# A nanobody against a Xenorhabdus bovienii AMP-binding enzyme domain

The target was the AMP-binding enzyme C-terminal domain-containing protein from Xenorhabdus bovienii.

Target sequence: MYHHYEFLFSLELENILSNYPGILAAAVVAKPDLHWGEVPHAFIELEENSSVTEIELDNYMLSIIARYKRPKGYTFLILPRNTNGKIIKEQLRNIIMNSK

Starting nanobody, numbered sequentially along the chain: QVQLQESGGGLVQAGGSLRLSCAASGRIDDLYTMGWFRQAPGKEREFVAAILLLNGATKYVDSVKGRFTISRDNSKNTVYLEMNSLKPEDTAVYYCGAIELSRFRGYRASSWSYWGQGTQVTVSS

Every structure and binding outcome here was computed from modeled complexes, not measured.

## CDR3 and the target's strand

We began with L101N in the binder's CDR3. Judged against the starting design, our first reference, its predicted hold on the target was far looser. The leucine had rested against the target's T75, L77 and I95, whereas asparagine gave no reliable pose. A polar amide probably suited that largely greasy surface poorly.

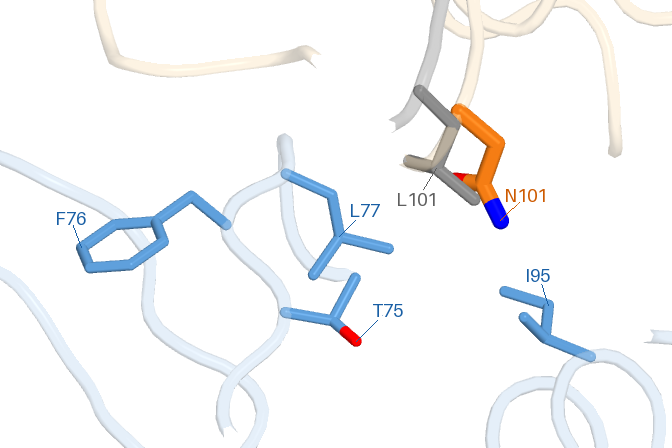
L101N near the target's T75, F76, L77 and I95, with the old side chain gray, the new one orange and target residues blue. The close-ups each come from a single predicted structure, whose polar contacts are dashed; the text follows the consensus of the predictions, so the two can differ.

Bearing F104M, also in CDR3, the binder was predicted to bind much less strongly. The phenylalanine had lain against the target's F76 and L77, and with methionine the complex became uncertain. Methionine is hydrophobic too, so the flat, rigid ring may have mattered.

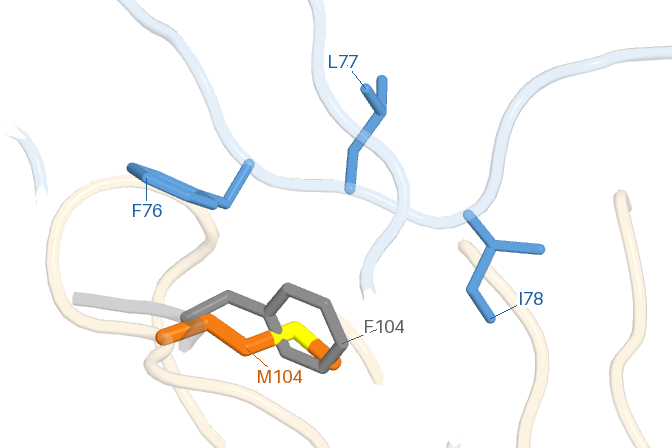
F104M, overlaid on the reference pose, near the target's F76, L77 and I78.

Against the reference, L101V with G106P was predicted to leave a far poorer binder. L101 had reached the target's T75, L77 and I95, and G106 had grazed its L46, but the variant could not be placed confidently. Valine shortens the reach and proline restricts the backbone; either could have been responsible.

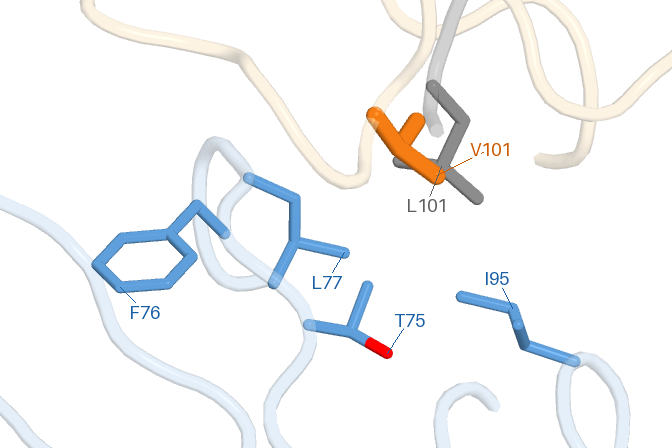
L101V near the target's T75, F76, L77 and I95.

## CDR2 and the edge of CDR3

In CDR2, the A50F and L52F substitutions together sharply reduced predicted affinity. The binder's A50 had only brushed the target's I78, and L52 its L77 and I78. With both rings, no dependable pose emerged. Perhaps there was too little room, though we could not blame either ring alone.

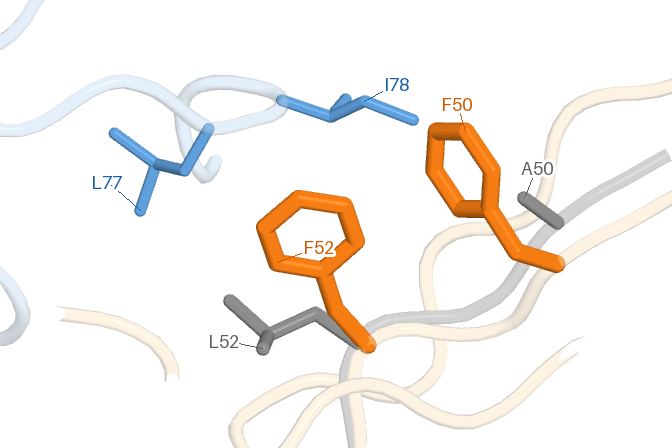
A50F and L52F near the target's L77 and I78.

When the binder carried R105K in CDR3, its predicted affinity held roughly steady. Lysine leaned on the target's F76 just as arginine had, suggesting that either long, positively charged side chain could serve. We kept the reference, with its arginine.

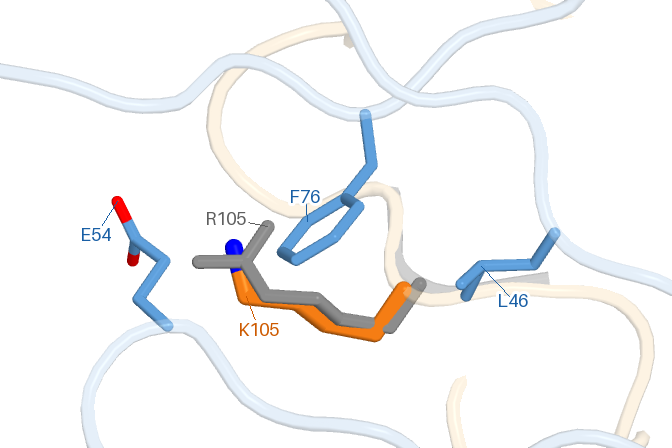
R105K near the target's L46, E54 and F76.

The L54Q variant in CDR2, set against the reference, was a stronger predicted binder. Leucine had sat against the target's I95, while glutamine lightly touched Q91, N94, I95 and N98 along that helix. This mostly polar stretch may have preferred a polar neighbor. The binder's A57 also gained contact with the target's P80, and its Y107 with I78. This design became the reference.

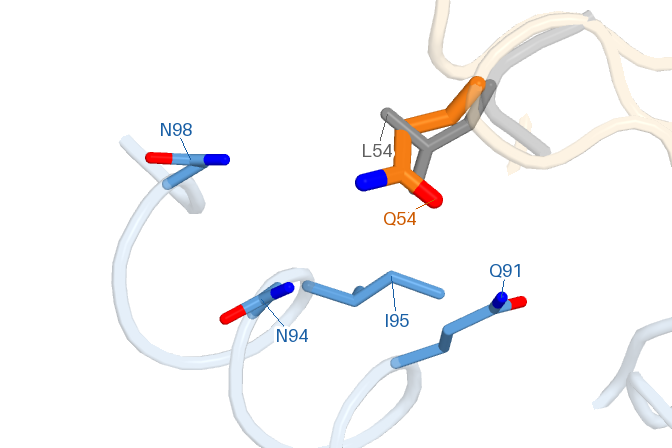
L54Q near the target's Q91, N94, I95 and N98.

## CDR3 and the target's loops

Judged against this new reference, the F104I variant had a much looser predicted hold. The ring's contacts with the target's F76 and L77 gave way to an unresolved binding mode. Isoleucine kept the hydrophobic character, but its branched shape probably could not replace a flat face.

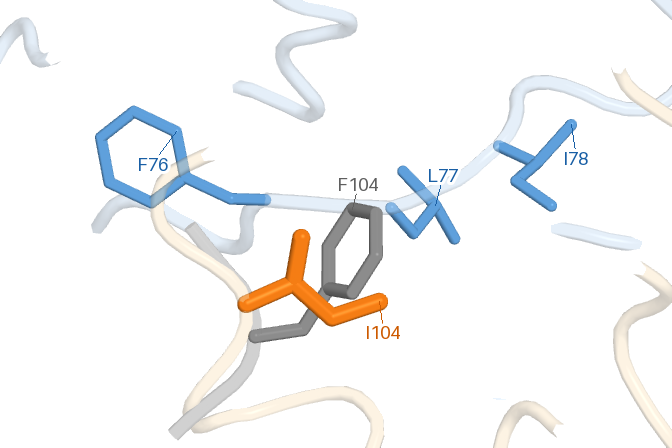
F104I, overlaid on the reference pose, near the target's F76, L77 and I78.

Bearing F104Y, the binder was expected to bind far less strongly. Here the ring remained, yet no trustworthy pose replaced the one against the target's F76 and L77. Aromaticity alone was apparently insufficient, and the added hydroxyl may have lacked space or a hydrogen-bond partner.

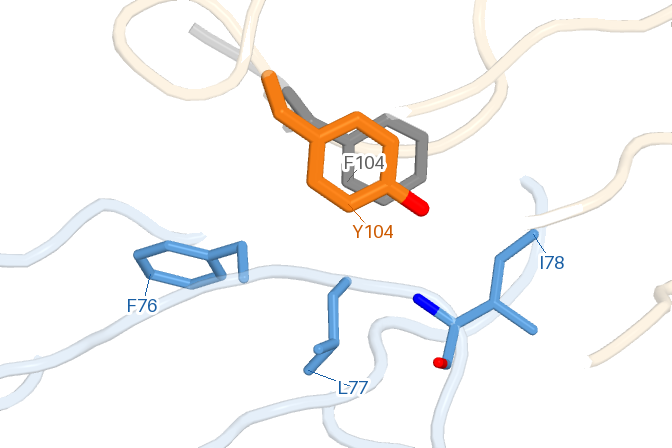
F104Y, overlaid on the reference pose, near the target's F76, L77 and I78.

Against the reference, Y107V was predicted to make a much poorer binder. This CDR3 tyrosine had spanned E48 and I78, on separate target loops. Valine left the placement uncertain, plausibly because it was too short to bridge them.

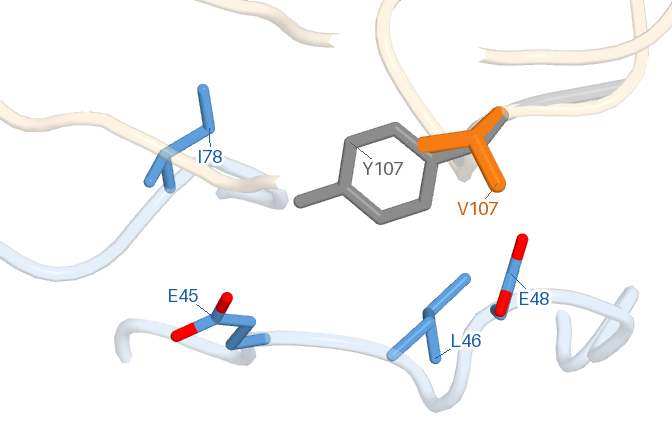
Y107V, overlaid on the reference pose, near the target's E45, L46, E48 and I78.

The L101E substitution greatly reduced computed affinity. In this reference the leucine lay against the target's T75, with L77 and I95 nearby. Glutamate yielded no convincing complex. As with asparagine, we could infer a cost for putting a polar group, now charged, in hydrophobic surroundings.

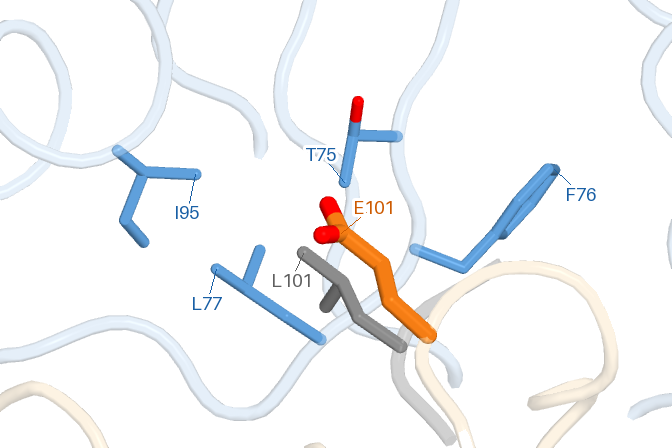
L101E, overlaid on the reference pose, near the target's T75, F76, L77 and I95.

When the binder carried A57E in CDR2 together with Y107R, its predicted affinity fell steeply. A57 had nestled against the target's I78 and P80, and Y107 against E48 and I78; the variant had no reliable pose. Arginine might seem a natural partner for the target's glutamates, but the pair also removed a ring and put a charge beside nonpolar residues. We could not separate those effects.

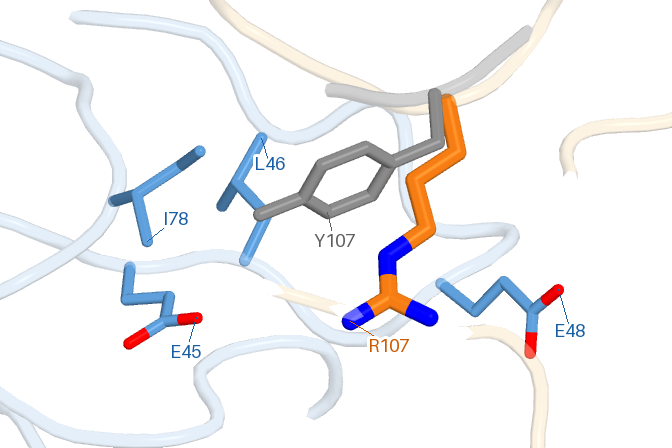
Y107R, overlaid on the reference pose, near the target's E45, L46, E48 and I78.

The L101W variant, set against the reference, was a far weaker predicted binder. Leucine had contacted the target's T75, but with tryptophan the docking became doubtful. The large ring was hydrophobic, so this position probably depended on size and shape as well.

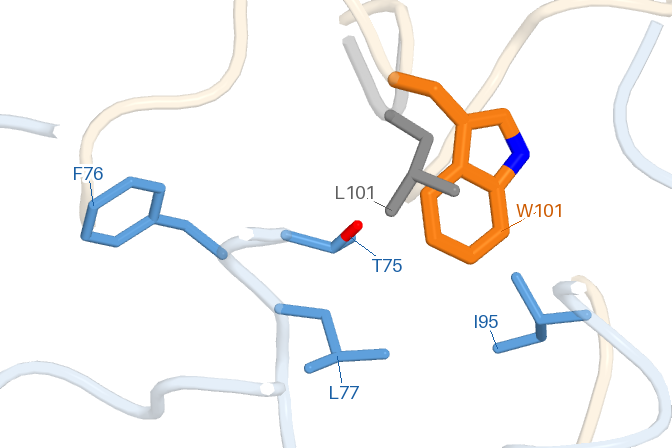
L101W, overlaid on the reference pose, near the target's T75, F76, L77 and I95.

## CDR2, the target's helix and the hydrophobic patch

Judged against the reference, the design combining N55A in CDR2 with F104M had a far looser predicted hold. Asparagine had touched and hydrogen-bonded to the target's Q91, whereas alanine met P80 instead. Methionine kept the contact with F76 but lost L77.

Elsewhere, the binder's Q54 gained a hydrogen bond to the target's N98, K59 reached E48 and L101 reached L77, evidently without compensating. F104M had already fared badly alone, making it the likely culprit, but the alanine's contribution remained unknown.

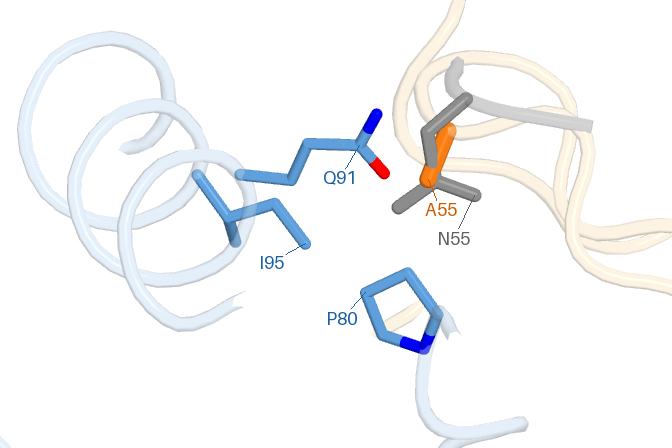
N55A near the target's P80, Q91 and I95.

Bearing N55I, the binder was predicted to bind more strongly. It too gave up the hydrogen bond to the target's Q91, so that bond appeared dispensable. Isoleucine settled against P80, a plausible match of nonpolar surfaces.

The binder's L52 also gained contact with the target's L77, Y107 hydrogen-bonded to E45 and R108 met N49, while L101 left T75. The benefit may therefore have been spread across the interface. This design, carrying Q54 and I55, became the reference.

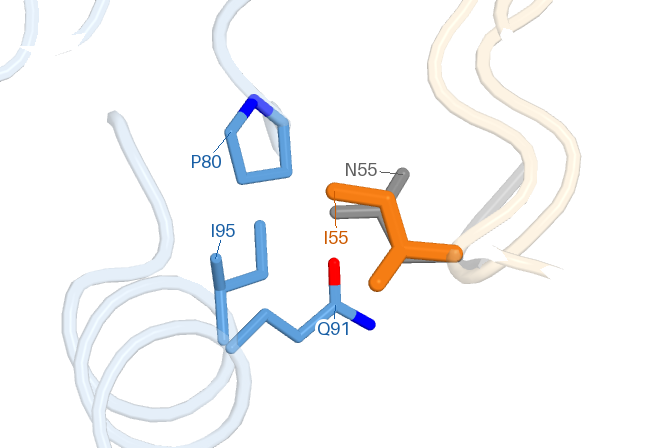
N55I near the target's P80, Q91 and I95.

Against that reference, F104K was predicted to leave a far poorer binder. Phenylalanine had still covered the target's F76 and L77, and lysine produced no credible pose. Losing the ring and bringing a charge to this nonpolar patch probably both hurt.

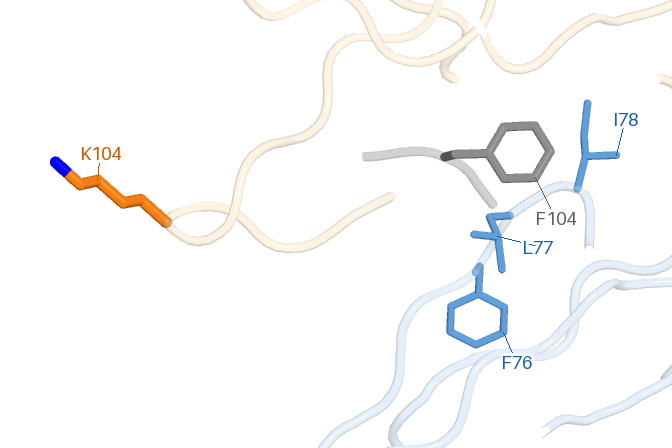
F104K, overlaid on the reference pose, near the target's F76, L77 and I78.

The L52V substitution reduced predicted affinity, though less drastically. Leucine had contacted the target's L77, while the shorter valine met I78, and the binder's R108 lost touch with the target's N49. Leucine's extra reach may have seated the loop better, so we retained it.

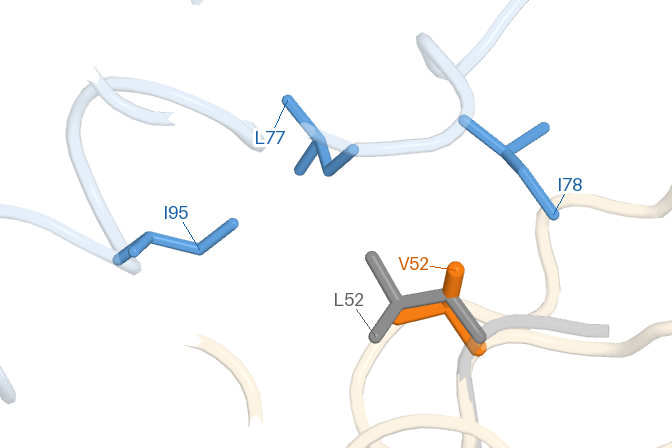
L52V near the target's L77, I78 and I95.

When the binder carried Q54R and I55Y together, its predicted affinity rose. Glutamine had just grazed the target's N98, and arginine lightly touched N94, I95 and N98. Tyrosine kept isoleucine's contact with P80, added Q91 and I95, and hydrogen-bonded to the backbone of Q91.

The binder's L31 gained the target's I95 and L101 regained T75, while L52 lost L77 and Y107 lost both I78 and its hydrogen bond to E45. Tyrosine's broader coverage offered a plausible explanation, but neither substitution was tested alone. We carried both forward.

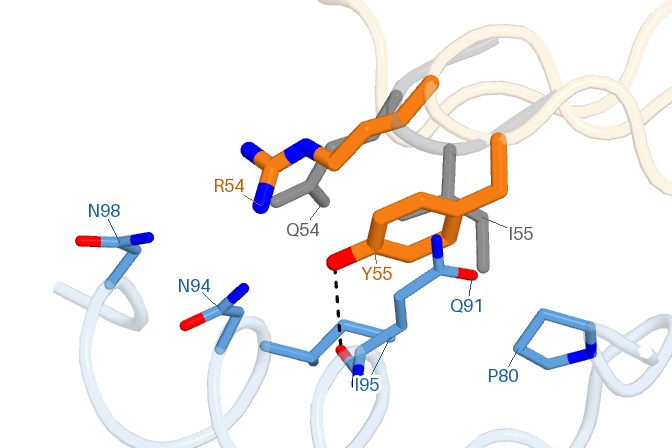
Q54R and I55Y near the target's P80, Q91, N94, I95 and N98.

## What the target asks of a binder

That design was the best overall, with a confidently modeled interface and much stronger predicted binding than the start. Its net changes were just L54R and N55Y.

Final sequence: QVQLQESGGGLVQAGGSLRLSCAASGRIDDLYTMGWFRQAPGKEREFVAAILLRYGATKYVDSVKGRFTISRDNSKNTVYLEMNSLKPEDTAVYYCGAIELSRFRGYRASSWSYWGQGTQVTVSS

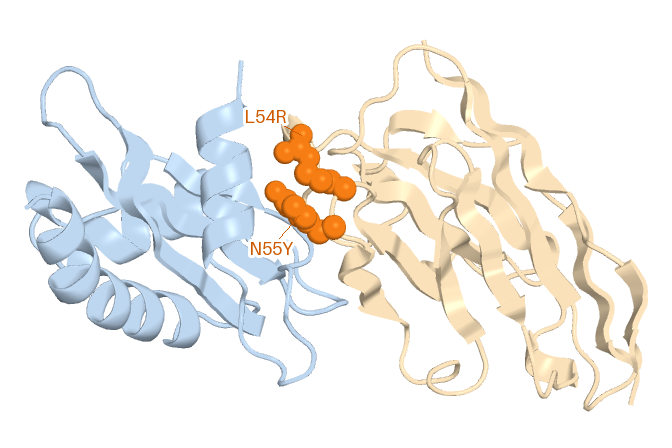
The whole final complex, with the target pale blue, the binder pale orange and side chains that differ from the start shown as orange spheres.

The predictions favored conserving CDR3: leucine at 101 against the target's T75 and L77, phenylalanine at 104 against F76 and L77, and tyrosine at 107 beside E48. Position 105 accepted either arginine or lysine against F76, and in the final model its arginine formed a salt bridge with the target's E54. Supporting contacts came from the binder's L31 on the target's I95, A57 and K59 on I78, and framework residues F47 and V61 on E48.

The predicted gains came in CDR2. They favored a long polar side chain at 54, facing the target's helix, and a substantial nonpolar surface at 55, against P80. The best combination was arginine with tyrosine, whose ring spanned the target's loop and helix.

The predictions argued against polar, charged or oversized replacements at binder position 101, shortening 52 or 107, and paired rings at 50 and 52. They also disfavored every replacement tried for F104, even one as similar as tyrosine.